# Designing a nanobody against a BrnT family toxin

The target, a BrnT family toxin from Pseudomonadota: MDIEYDPAKDLANLAKHGLSLARAAELDVRAYIADDRFSEPRFRLYGYIDGEACCVAGTMRGETIRVISLRRAHAKEMRRYV

The starting nanobody, numbered sequentially rather than by an antibody scheme: EVQLLESGGGLVQPGGSLRLSCAASGRISRALALAWFRQAPGKERELVSEIVMNGDIRYADSVKGRFTISRDNSKNTLYLQMNSLKPEDTAVYYCNALYLRRFRFLNYWGQGTLVTVSS

All structures and outcomes here are computed predictions, untested by experiment.

Mutant 1. R58H in CDR2, with L100T and F103S in CDR3, is predicted to weaken binding sharply. In the starting design, R58 hydrogen-bonds to the backbone of target D35, L100 rests against target V29, and F103 covers target I3, A24 and A25. The mutant cannot be placed reliably. Losing two hydrophobic side chains is a plausible cause, though the three edits cannot be separated.

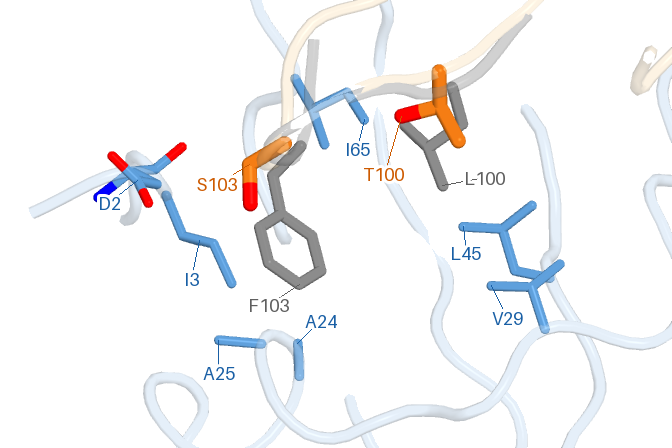
F103S and L100T overlaid on the parent's pose near target I3, A24, A25 and V29, with old side chains gray, new ones orange and target residues blue. Here and below, any dashes link polar atoms that lie close in one sampled model; the text goes by what most predictions agree on, which may be fewer bonds.

Mutant 2. V52T in CDR2 leaves predicted affinity about the same. Valine and the similarly sized threonine both just graze target Y32. Binder M53 and N54 gain contact with target A31, and N54 bonds to the Y32 backbone, without a net benefit. The starting design remains the parent sequence.

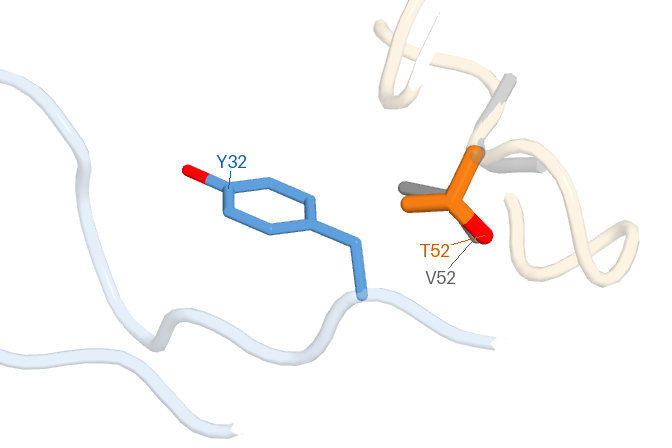
V52T beside target Y32.

Mutant 3. With R102K in CDR3, computed binding is essentially unchanged. The arginine only brushes target D2, and the lysine finds no lasting partner, so exchanging one positive side chain for another probably costs little. The edit is not kept.

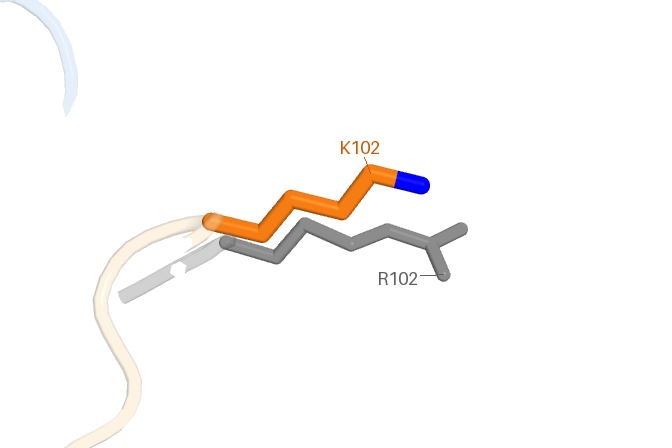
R102K, with no target residue close enough to be drawn.

Mutant 4. R102Y and R104Y, both in CDR3, make predicted affinity fall steeply. R102 has little contact to lose, but R104 forms a salt bridge with target E63 that a neutral tyrosine cannot reproduce. No dependable pose emerges, so blaming that loss is only an inference.

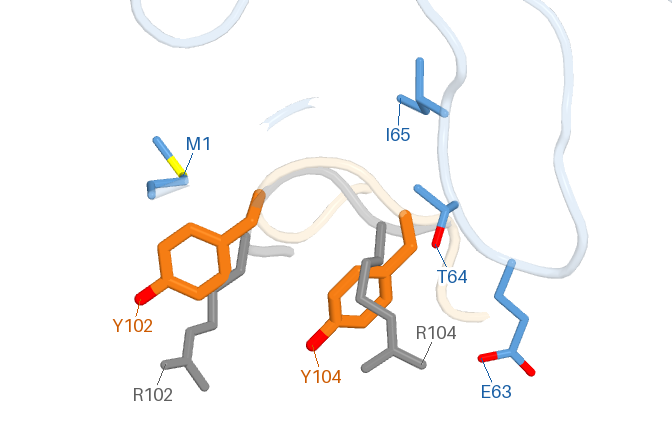
R104Y and R102Y with target M1, E63, T64 and I65.

Mutant 5. F103I in CDR3 is predicted to weaken binding. Isoleucine still meets target I3 and A25 but no longer reaches A24. Since it is also hydrophobic, this single edit suggests that the patch needs the breadth of an aromatic ring.

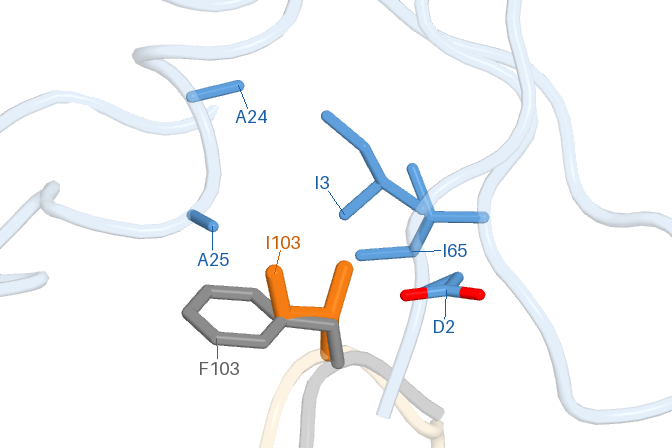
F103I against target I3, A24, A25 and I65.

Mutant 6. Combining V52E in CDR2 with R104Y sends computed binding far down. The mutant has no trustworthy pose. It again gives up the salt bridge to target E63, and it adds a charge where valine skims target Y32. R104Y is common to two large predicted losses, but is never tested alone.

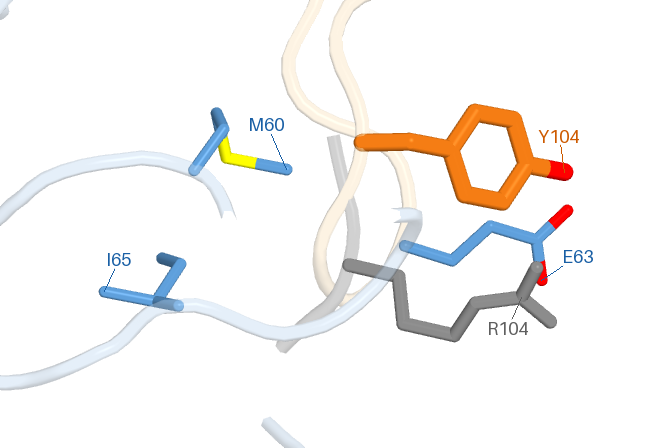
R104Y near target M60, E63 and I65.

Mutant 7. Predicted affinity falls with A33G in CDR1. The alanine methyl lies against target Y32; glycine trades that contact for a backbone hydrogen bond to target R37, and the bridge from binder R104 to target E63 disappears. The new bond apparently does not repay the lost packing, and glycine may also loosen the backbone.

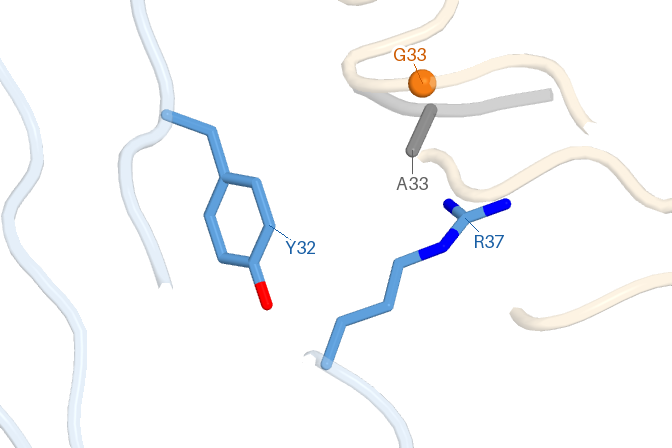
A33G with target Y32 and R37.

Mutant 8. R102N in CDR3 is predicted to strengthen binding. In place of arginine's faint contact with target D2, asparagine settles against target M1. Binder F103 also reaches target V67, and binder M53 meets target A31. A shorter, neutral residue may let the loop seat more closely, which lysine would not offer. This becomes the parent sequence.

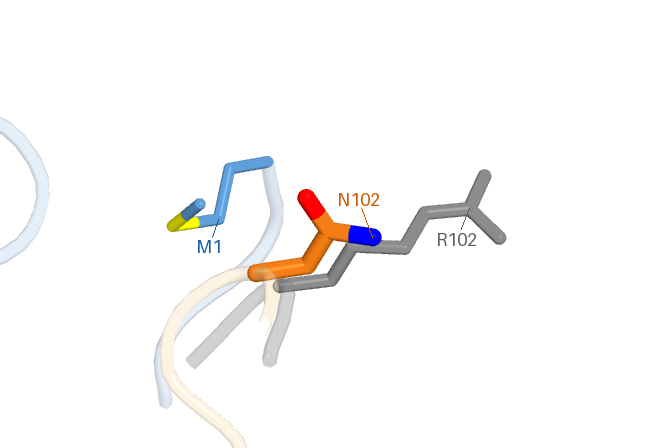
R102N beside target M1.

Mutant 9. With N54Q in CDR2 and F103W in CDR3, computed binding goes up. Position 54 leaves target Y81, touching target A31 and hydrogen-bonding to the Y32 backbone instead. Tryptophan keeps phenylalanine's contacts with target I3, A24, A25, L45 and I65, drops V67, and adds M1 and V56. Binder L100 loses target V29, and F105 loses target Y32. A larger ring plausibly suits this broad hydrophobic patch, but neither edit can take sole credit. Both enter the parent sequence.

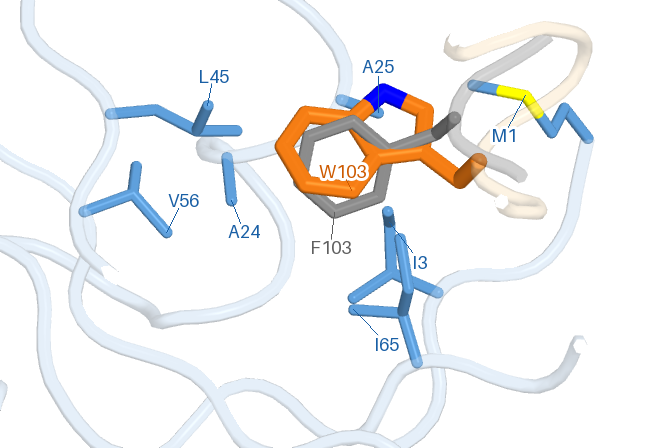
F103W among target M1, I3, A24, A25, L45, V56 and I65.

Mutant 10. A33Q in CDR1 lowers predicted affinity. Glutamine hardly contacts target Y32, and other links break: binder F37 to target F38, the salt bridge from binder E50 to target R37, and binder R58 to the target D35 backbone. Together with the glycine result, this suggests a space sized for a methyl group.

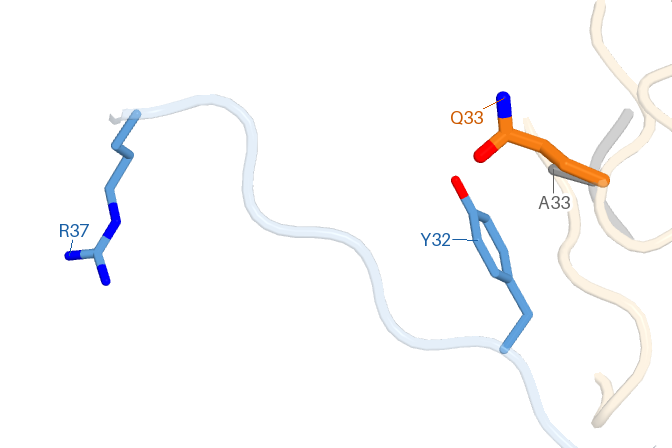
A33Q with target Y32 and R37.

Mutant 11. For L98I and F105M in CDR3, computed binding goes down. Leucine lies against target Y32 and R37, whereas isoleucine only grazes Y32. Methionine preserves phenylalanine's contacts with target F43, M60, I65 and the E63 backbone, and adds Y32. Despite gains elsewhere, including a salt bridge from binder R58 to target D36, binder E50 and N96 both release target R37. Isoleucine's branch near the backbone may disturb that arginine's seat.

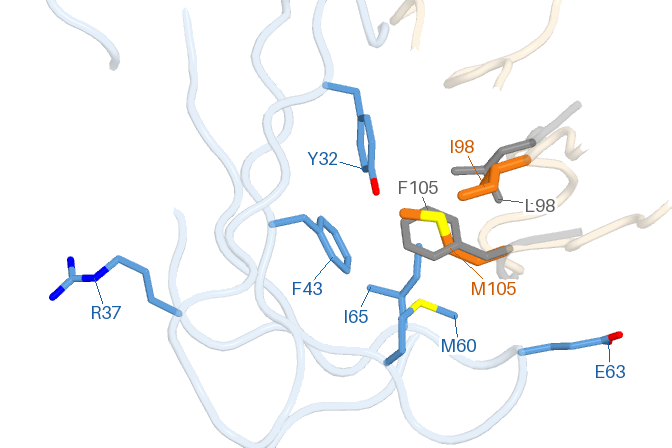
F105M and L98I with target Y32, R37, F43, M60, E63 and I65.

Mutant 12. L32Y in CDR1, E50L in CDR2 and L98Q in CDR3 are together predicted to weaken binding greatly. They replace two leucines that touch target Y32 and remove the negative charge paired with target R37. No convincing pose remains, and any of the three could be responsible.

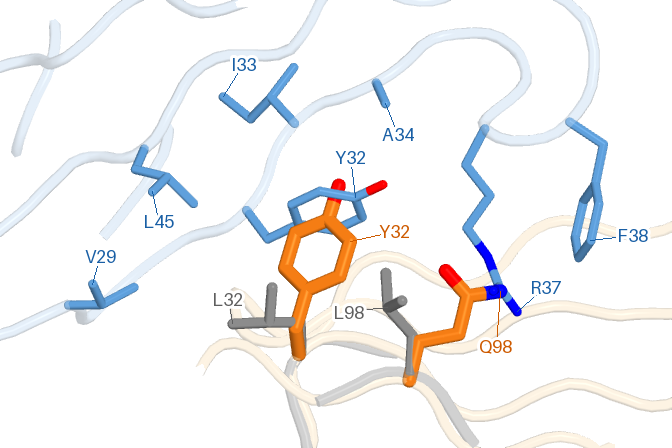
L32Y and L98Q overlaid on the parent's pose near target Y32, R37 and F38.

Mutant 13. Predicted affinity falls a long way with M53R in CDR2 plus N96Y and W103V in CDR3. The mutant's placement is unreliable. Judging from the parent, M53R brings a positive charge toward target R30, N96Y removes an amide bonded to target R37, and W103V leaves much less side chain to cover the hydrophobic patch.

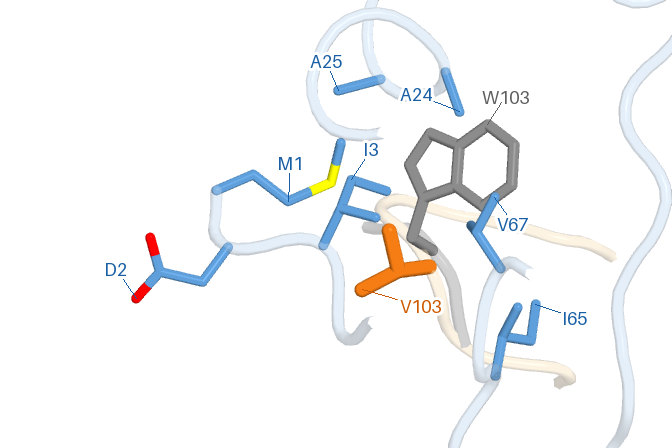
W103V overlaid on the parent's pose near target I3, A24, A25 and I65.

Mutant 14. N96R, L98F and R104Q, all in CDR3, reduce computed binding. Arginine at 96 loses the hydrogen bond to target R37, which it may repel, and phenylalanine at 98 keeps only target Y32. Position 104 has only marginal contacts before and after. As in mutant 10, binder F37, E50 and R58 lose their links, pointing to disruption around target R37.

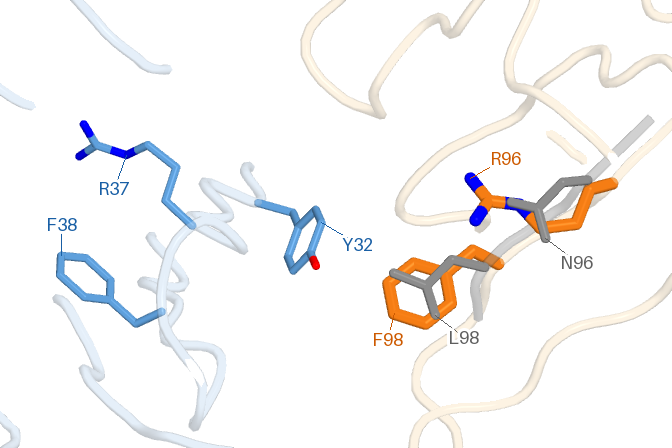
L98F and N96R with target Y32, R37 and F38.

Mutant 15. N96T with L98I in CDR3 is predicted to weaken binding severely. Both positions abandon target R37 for F38, which threonine scarcely reaches. Binder N107 also loses a hydrogen bond to R37, and binder W109 parts from F38. Even these modest changes of shape seem poorly tolerated here.

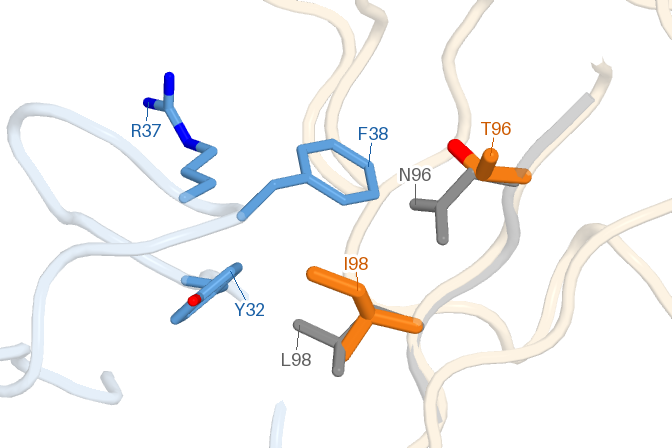
L98I and N96T with target Y32, R37 and F38.

Mutant 16. With I28T in CDR1, M53L in CDR2 and F105M in CDR3, predicted affinity rises. Position 28 makes no stable contact either way. Leucine at 53 keeps target V29 and R30 but loses A31. Methionine at 105 again adds target Y32 to its inherited contacts, while binder R104 and L106 settle against target E63, and N107 against F38. The gain cannot be assigned to one edit, but it hints that L98I was the liability in mutant 11. All three edits are kept.

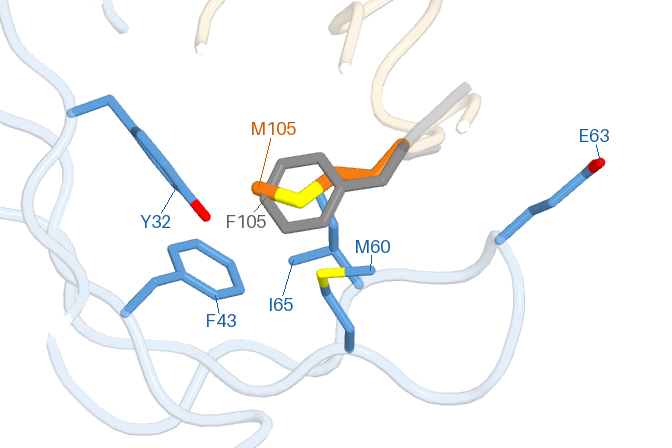
F105M among target Y32, F43, M60, E63 and I65.

Mutant 16 is the best design overall, carrying I28T, M53L, N54Q, R102N, F103W and F105M. Its modelled interface is confident, and its predicted binding is far stronger than the starting design's.

The final sequence: EVQLLESGGGLVQPGGSLRLSCAASGRTSRALALAWFRQAPGKERELVSEIVLQGDIRYADSVKGRFTISRDNSKNTLYLQMNSLKPEDTAVYYCNALYLRNWRMLNYWGQGTLVTVSS

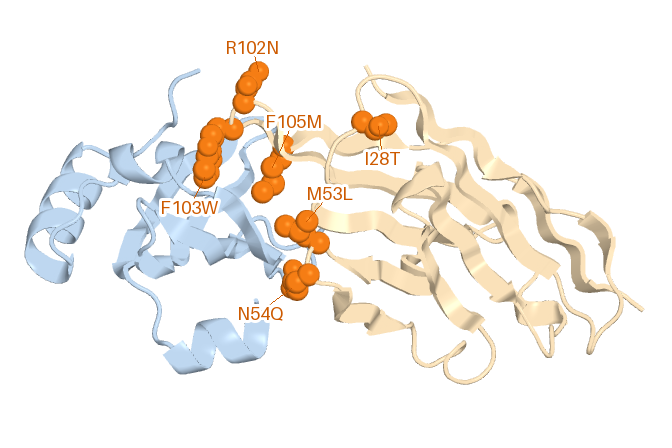
The final complex, with the target pale blue, the binder pale orange and side chains that differ from the start as orange spheres.

For this target, the predictions favor a large aromatic at binder 103 over the hydrophobic patch of target I3, A24, A25, L45 and I65. They favor a nonpolar residue such as methionine at 105, against target F43 and M60, and a short, neutral asparagine at 102. Target Y32 is best served by alanine at binder 33 and leucines at 32 and 98, with glutamine at 54 bonding to its backbone. Target R37 calls for the negative charge of binder E50 and the amide of N96, while binder F37 and W109 supply aromatic contact with target F38.

The predictions discourage shrinking 103 or resizing 33. They also argue against replacing N96 or L98, or putting tyrosine at 104, although those edits are seen only in combinations.